# An antibody Fv against an actinomycete monooxygenase

An arginine on one helix of this target, an antibiotic biosynthesis monooxygenase from Actinomycetes, sat between the acidic third loops of the antibody's heavy chain (HC) and light chain (LC). All structures and binding effects here were predicted by computer, and none is an experimental finding.

Target: MLVLNRFLVPPDTQDDFREQAHAALAALAGCPGYLSGRLARALEDTAAWTLVTEWESVGAYRRALGNFDVKVHATPLLARSLDEPSAFETLAAAGPGEPVTETASDRAAESWR

Starting Fv: VH: EVKLLESGPGLVQPSQTLSLTCTVSGFSLLDYGVSWVRQPPGKGLEWIAAILVEGIKFYNSALKSRLSINRDTSKSQVFLKMNSLQTEDTAIYFCTRDIEEGVLDYWGPGTMVTVSS VL: DIQMTQSPPSLSASLGDKVTITCQASQDVYNDVAWYQQKPGKAPRQLIRYASQLQLGTPSRFSGSGSGRDFSFSISNVASEDIASYYCLQDYDFDTFGAGTKLEIK

The predicted pose of the binder on its target:
């Protein structure tokens, strides 16, 4: 499972934002089921930032949001995310030199019309 | 003290859209998430959706295509919509606080929704 | 989705009996199982989390055990106030309730 949070960060607040994002990553990284995380800034727009974290399951991420350090250090930052989808199921992955591994969707089959 | 209260239309016709509101007090939606659970008459509990503290949303996979969950944190309200209602959607609908580790610790009294022509 | 197979669907017990309810998960859910009590006409109440941890205010005659895929919930010394439906819940990946067990007193 991937969680992708996007932010618009005014230039005069970016040092404070980066410090908060480091604390958020540290708190999230201490939780069971955390796999990886990255803070990144867009190359073409320095006000556009993203925090990407990877989790073993939906439940792992939900439990992480209940952790005290996460509530203090991460949740205030995550609440600043742009209002758009942030949770993504992993449908395929590949490691270095590895074949693509596919994962079945957890969503029920849908009828498109 | 922690409280949740559901409100809704009571009776709706098939193919219509259900709109439910959960009003919470005693905690902030910035601190805890909310889940919706339903129970058809004489049957078991079914979890249907959640919205967590940062606004992330999760849906029961069988119902996903018909569901929408949203919130207004300043009004302490969570909203559930369900499209294309059918008679099997007749149930008591509960909202419940989703705390750390995904535990549903406080529940509203539930609101009955009857889908009938 | 993770399925939770709960059994039995109903139980009839005498006061003072011990009863046991089981849930089996369709995959490993570790200890991410809770047990809920729902008295007639009331909202559910969590009794147990993490398979075996009693919530505050849960009488000690309630117990839970198990890990992985197989879970048990027991009531020792059944009392009249235990008339309810009981549900397991896994919260490892989304939430899935068992079908429930209705407890009645003879």

Numbering runs sequentially along each chain. Binder residues carry HC or LC, and unlabelled ones belong to the target.

That arginine, Arg62, formed salt bridges with HC Asp98 and LC Asp95. Beside it, CDR-H2 covered a hydrophobic patch around Tyr61 and Leu65, while CDR-L3 followed the chain from Ser57 to Gly59. Each variant was built on the best design so far, called the parent sequence.

## HC I56L and LC D32Y

HC Ile56 lay against Val3, Tyr61 and Ala87, and LC Asp32 was paired with Arg63. Were the binder to take on both swaps, the predicted result would be better binding, so both were carried forward. The leucine traded Val3 for Ser86, and the tyrosine rested against Arg63. An aromatic ring can make a good partner for arginine, though either swap could have been responsible.

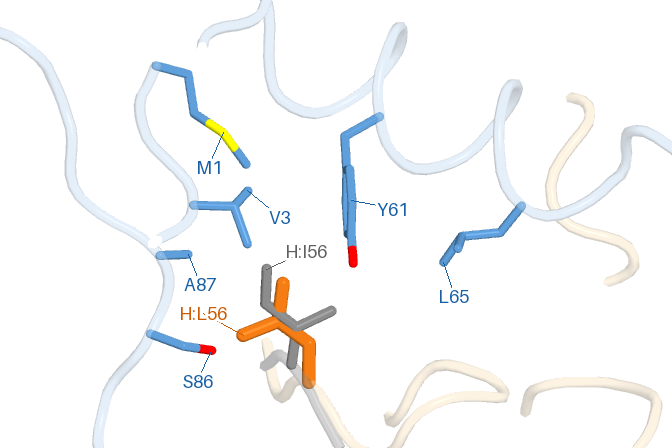
HC I56L near Val3, Tyr61, Ser86 and Ala87, with the old side chain gray, the new one orange and target residues blue. Here and below, any dashes link polar atoms that lie close in one sampled model; a bond that most other predictions lack is treated as absent in the text.

## HC L52Y

HC Leu52 touched Tyr61, Arg62 and Leu65. Tyrosine here was likely a setback and was not kept. It hydrogen-bonded to Arg62 but left the hydrophobic patch, and the arginine exchanged its salt bridge with HC Asp98 for one with LC Asp91. The larger ring probably disturbed the arrangement around Arg62.

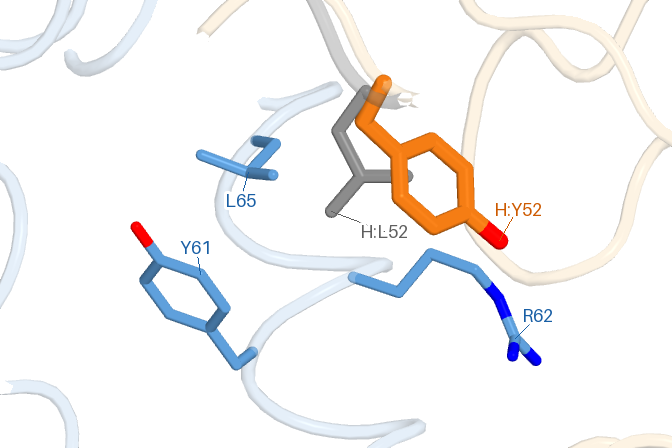
HC L52Y beside Tyr61, Arg62 and Leu65.

## HC V53R and LC D91G

HC Val53 sat on Leu65 and Thr75, while LC Asp91 held Arg63 by a salt bridge and a backbone hydrogen bond. Compared with the parent sequence, this variant lost predicted affinity and was dropped. It could not be placed reliably on the target, so I can only suspect the removal of an acid, the addition of a cation near Lys71, or both.

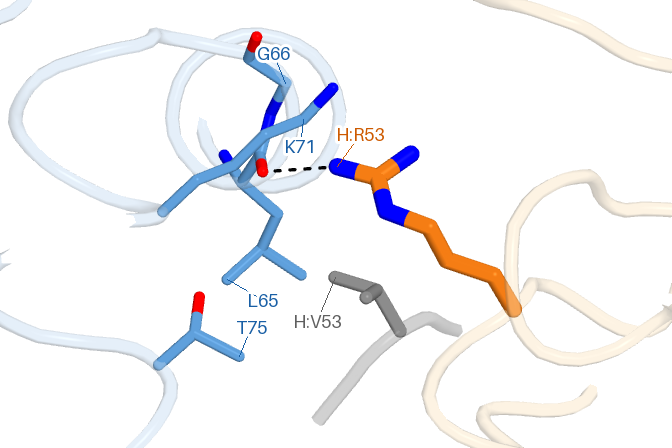
HC V53R with Leu65, Lys71 and Thr75.

## HC L56I and HC I99S

HC Leu56 contacted Tyr61, Ser86 and Ala87, and HC Ile99 only grazed Gly66. The variant's predicted affinity increased, and it became the parent sequence. The restored isoleucine reached Val3 again, while the serine made no lasting contact. Better filling of the patch may have helped, as may shedding a little-used hydrophobic side chain.

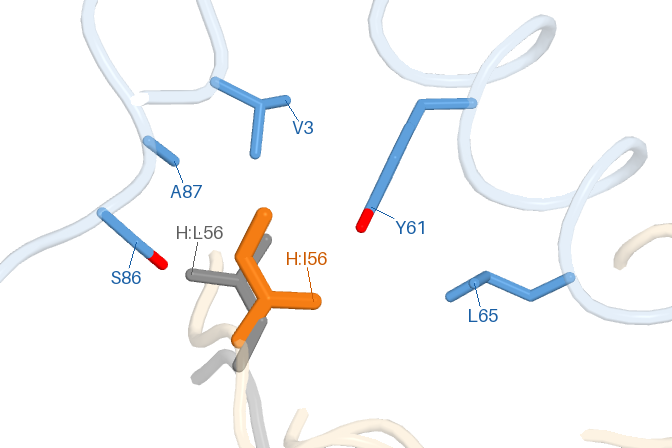
HC L56I among Val3, Tyr61, Ser86 and Ala87.

## HC D98M and LC Y92F

HC Asp98 was paired with Arg62, and LC Tyr92 lay on Ser57, its backbone bonded to Ser57 and Gly59. With these swaps, the binder would be expected to bind far less well, and neither was kept. The phenylalanine preserved the backbone bonds, whereas methionine merely leaned on Arg62. The missing salt bridge seemed the likelier cause, although it was not tested alone.

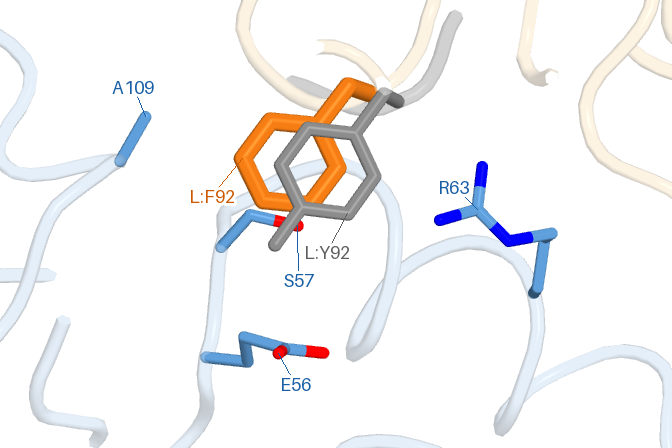
LC Y92F beside Glu56, Ser57 and Arg63.

## HC I56V with LC Y32F, Y50F and D93E

HC Ile56 spanned Val3, Tyr61 and Ala87. LC Tyr32 lay on Arg63, which LC Tyr50 just brushed, and LC Asp93 bonded to the Val58 backbone near Asp106. The set was likely a wash, and the parent sequence stayed.

The valine retained only Ala87, LC Phe32 stayed on Arg63, and LC Phe50 had no stable partner. LC Glu93 bonded to Ser57 and Gly59 as LC Tyr92 shifted from them to Arg63. Gains and losses may have cancelled.

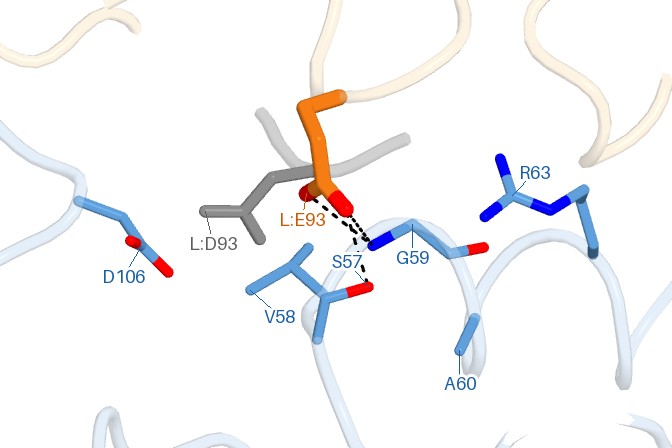
LC D93E with Ser57, Val58, Gly59 and Asp106.

## HC V53L

HC Val53 rested on Leu65 and Thr75. Relative to the parent sequence, leucine left modelled affinity about the same and was not adopted. It touched the same residues, suggesting room for a slightly larger aliphatic side chain but no reward for it.

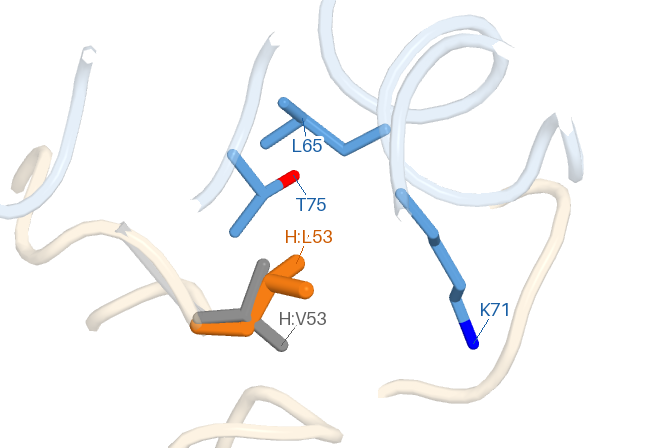
HC V53L near Leu65, Lys71 and Thr75.

## LC Y30K

LC Tyr30 had no consistent contact with the target. With lysine there, predicted affinity rose, and the swap was carried forward. The lysine formed a salt bridge with Glu56, which LC Tyr92 now also touched. Because this swap came alone, the gain was its own, probably from giving a free target carboxylate a partner.

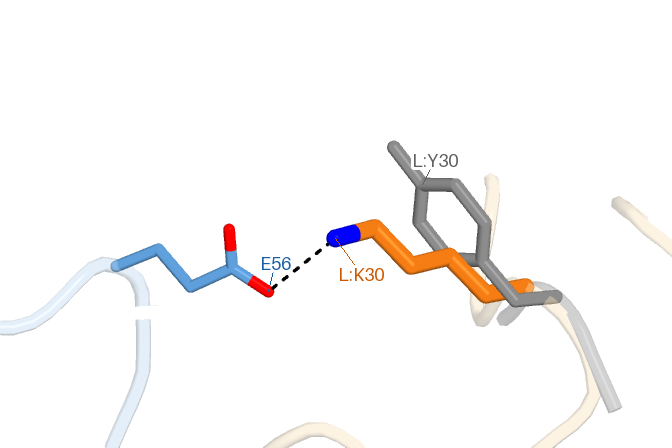
LC Y30K opposite Glu56.

## HC E54N

HC Glu54 hydrogen-bonded to Tyr61 and lay against it, Leu65 and Leu78. Were the binder to take asparagine here, the predicted result would be little change, so glutamate stayed. The bond to Tyr61 and the contact with Leu65 survived, though nearby packing thinned. A hydrogen-bonding group apparently sufficed without the charge.

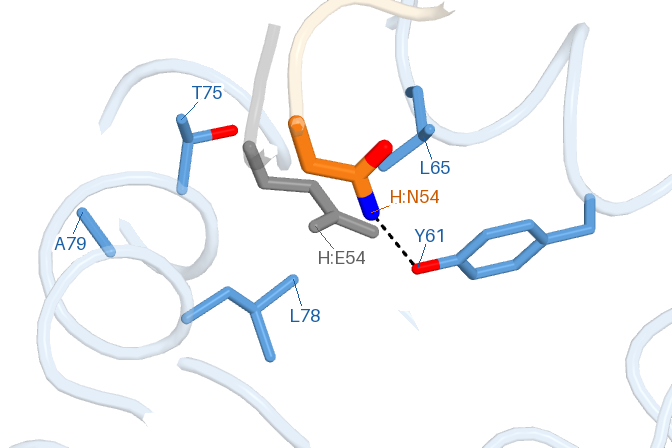
HC E54N with Tyr61, Leu65 and Leu78.

## LC F94M and LC D95E

LC Phe94 covered Val58, and LC Asp95 was salt-bridged to Arg62. These swaps were likely neutral and were left behind. Methionine still covered Val58, but the glutamate touched Arg62 without forming a salt bridge. New backbone hydrogen bonds to Arg62 from LC Asp91 and LC Asp93 may have compensated.

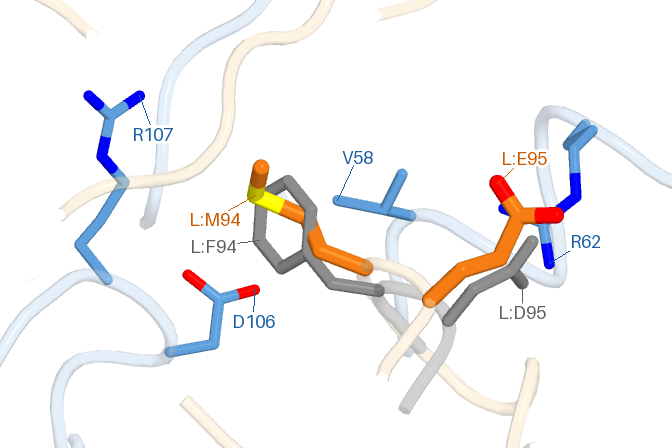
LC F94M and LC D95E near Val58 and Arg62.

## LC Y32M and LC Y50W

LC Tyr32 lay against Arg63, with LC Tyr50 at the edge of contact. Against the parent sequence, this variant showed lower predicted affinity and was set aside. Methionine still touched Arg63, and tryptophan found no regular partner. Losing the ring at LC position 32 may have mattered, but the contacts did not settle it.

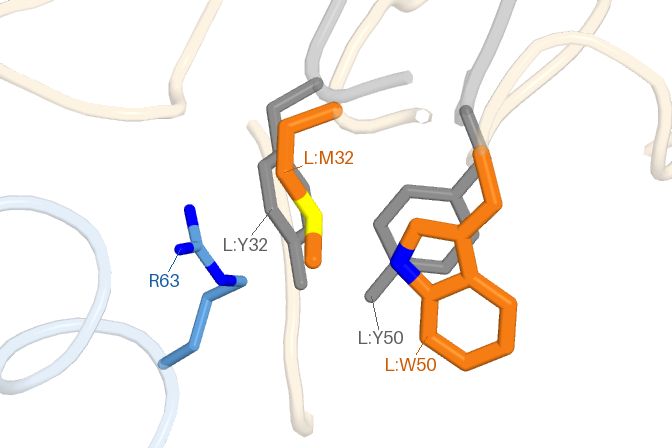
LC Y32M and LC Y50W around Arg63.

## HC D31R and E100G with LC Y32K and Y92R

The HC Asp31 backbone bonded to Lys71, and HC Glu100 touched Gly66. LC Tyr32 met Arg63, and LC Tyr92 lay over Glu56 and Ser57. Predicted affinity fell sharply, and the variant was discarded.

Both new arginines kept their backbone bonds, but LC Arg92 lost the tyrosine's packing and the glycine only skimmed the helix. LC Lys32 put a positive charge beside Arg63. So large a shift toward positive charge probably suited this basic surface poorly.

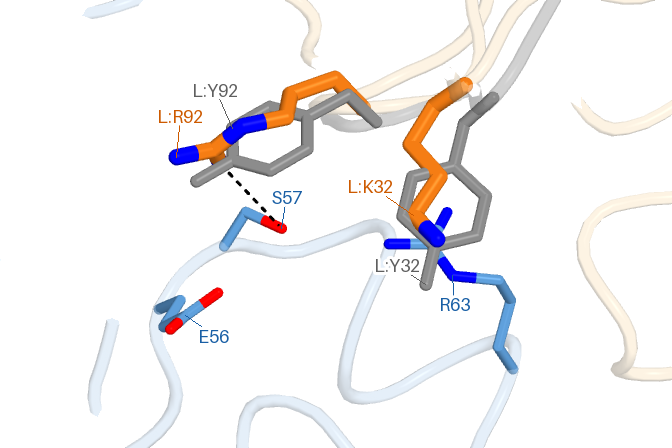
LC Y92R and LC Y32K with Glu56, Ser57 and Arg63.

## HC L30T and E100D with LC Q53I and F94L

HC Leu30 and LC Gln53 had no persistent contacts, HC Glu100 touched Gly66, and LC Phe94 covered Val58. With all four swaps, the binder would be expected to bind better, and this became the parent sequence. The shorter HC Asp100 formed a salt bridge with Lys71, leucine kept Val58, and the other two remained unengaged. The new ion pair was the most plausible source of the gain, though it was not isolated.

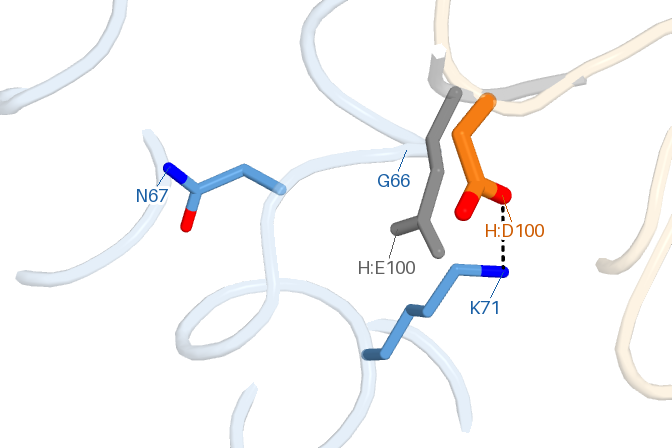
HC E100D near Gly66, Asn67 and Lys71.

## HC D100E with LC K30Y, Y32D and L94F

HC Asp100 was paired with Lys71 and LC Lys30 with Glu56, while LC Tyr32 lay on Arg63 and LC Leu94 on Val58. Reverting all four was likely a major setback, and the parent sequence stood. The pose shifted and both ion pairs vanished. LC Asp32 regained its salt bridge to Arg63 and LC Phe94 also reached Arg107, but these apparently could not make up the loss.

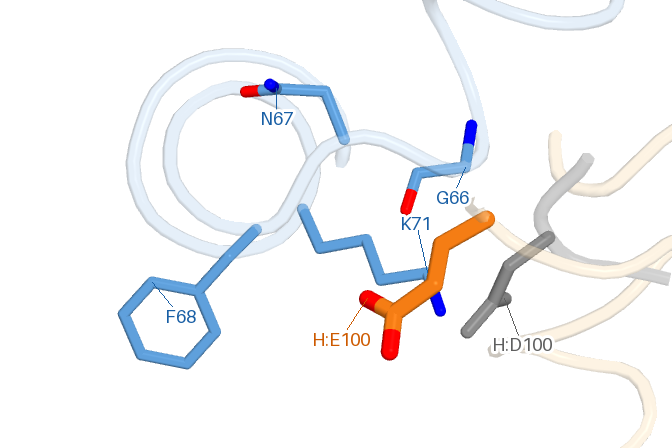
HC D100E with Gly66, Asn67 and Lys71.

## HC E54D and D100E with LC K30Y and L94F

HC Glu54 bonded to Tyr61 and touched Leu65 and Leu78. HC Asp100, LC Lys30 and LC Leu94 met Lys71, Glu56 and Val58, respectively. Compared with the parent sequence, the variant had much lower computed affinity and was not kept. HC Asp54 held Tyr61 but left Leu65, and LC Phe94 stayed on Val58. The salt bridges to Lys71 and Glu56 disappeared again, this time with LC Tyr32 in place, which strengthened the case for them.

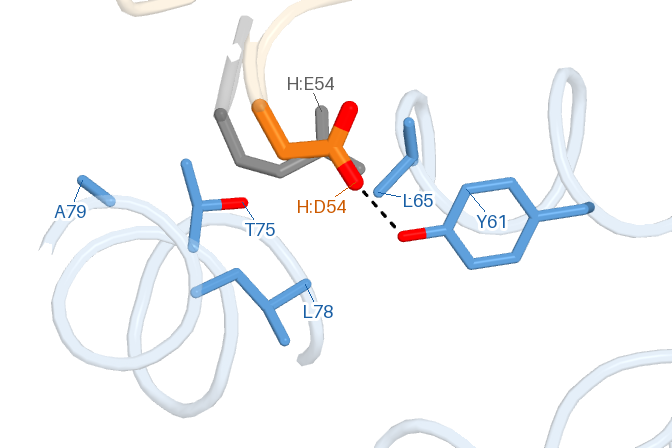
HC E54D beside Tyr61, Leu65 and Leu78.

## HC L52F, D100L and G102A with LC D91N

HC Leu52 touched Arg62 and Leu65, and HC Gly102 sat just at Arg62 and Arg63. HC Asp100 was paired with Lys71, and LC Asp91 with Arg63. Predicted affinity dropped steeply, and the swaps were rejected. Phenylalanine kept the leucine's contacts, HC Leu100 lay on Gly66, the alanine made no firm contact, and LC Asn91 retained only the backbone bond. Removing the acidic partners of Lys71 and Arg63 probably did much of the damage.

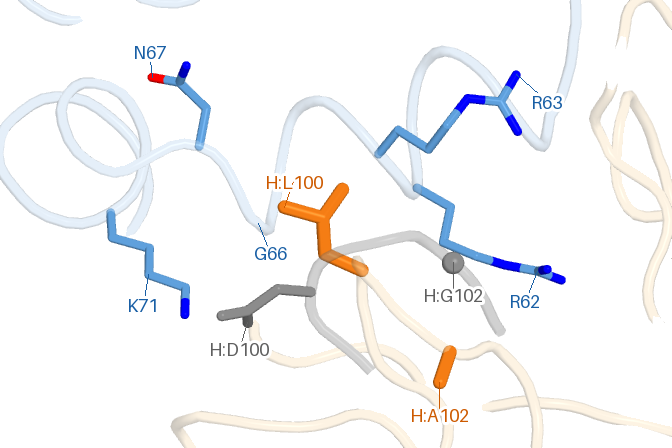
HC D100L and HC G102A near Arg62, Arg63, Gly66 and Lys71.

## What this target wants from a binder

The best design carried HC L30T, I99S and E100D with LC Y30K, D32Y, Q53I and F94L. It was predicted to bind far better than the starting Fv, with moderate confidence in the modelled interface.

Final Fv: VH: EVKLLESGPGLVQPSQTLSLTCTVSGFSLTDYGVSWVRQPPGKGLEWIAAILVEGIKFYNSALKSRLSINRDTSKSQVFLKMNSLQTEDTAIYFCTRDSDEGVLDYWGPGTMVTVSS VL: DIQMTQSPPSLSASLGDKVTITCQASQDVKNYVAWYQQKPGKAPRQLIRYASILQLGTPSRFSGSGSGRDFSFSISNVASEDIASYYCLQDYDLDTFGAGTKLEIK

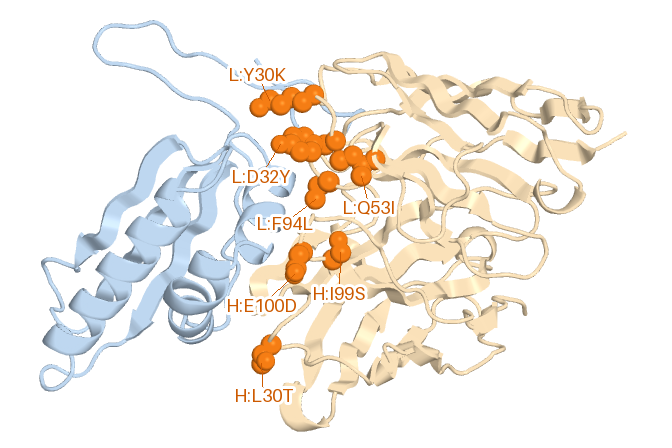
The final complex, with the target pale blue, the binder pale orange and side chains that differ from the start as orange spheres.

The predictions favored matching charges locally: HC Asp98 and LC Asp95 at Arg62, LC Asp91 at Arg63, and the short HC Asp100 at Lys71. Glu56 called for a cation, and LC Lys30 was the only gain traced to a single swap. Arg63 also appeared to suit an aromatic ring at LC position 32.

Over the hydrophobic patch, they favored aliphatic side chains: HC Leu52, valine or leucine at HC position 53, and HC Ile56, with HC Phe58 unchanged throughout. Glutamate or asparagine at HC position 54 could bond to Tyr61. In CDR-L3, the backbone of LC Tyr92 held Ser57 and Gly59, and several hydrophobic residues at LC position 94 could cover Val58.

They argued against tyrosine at HC position 52 and, from combined swaps only, against adding positive charge near the basic residues or neutralizing HC Asp98, HC Asp100 or LC Asp91.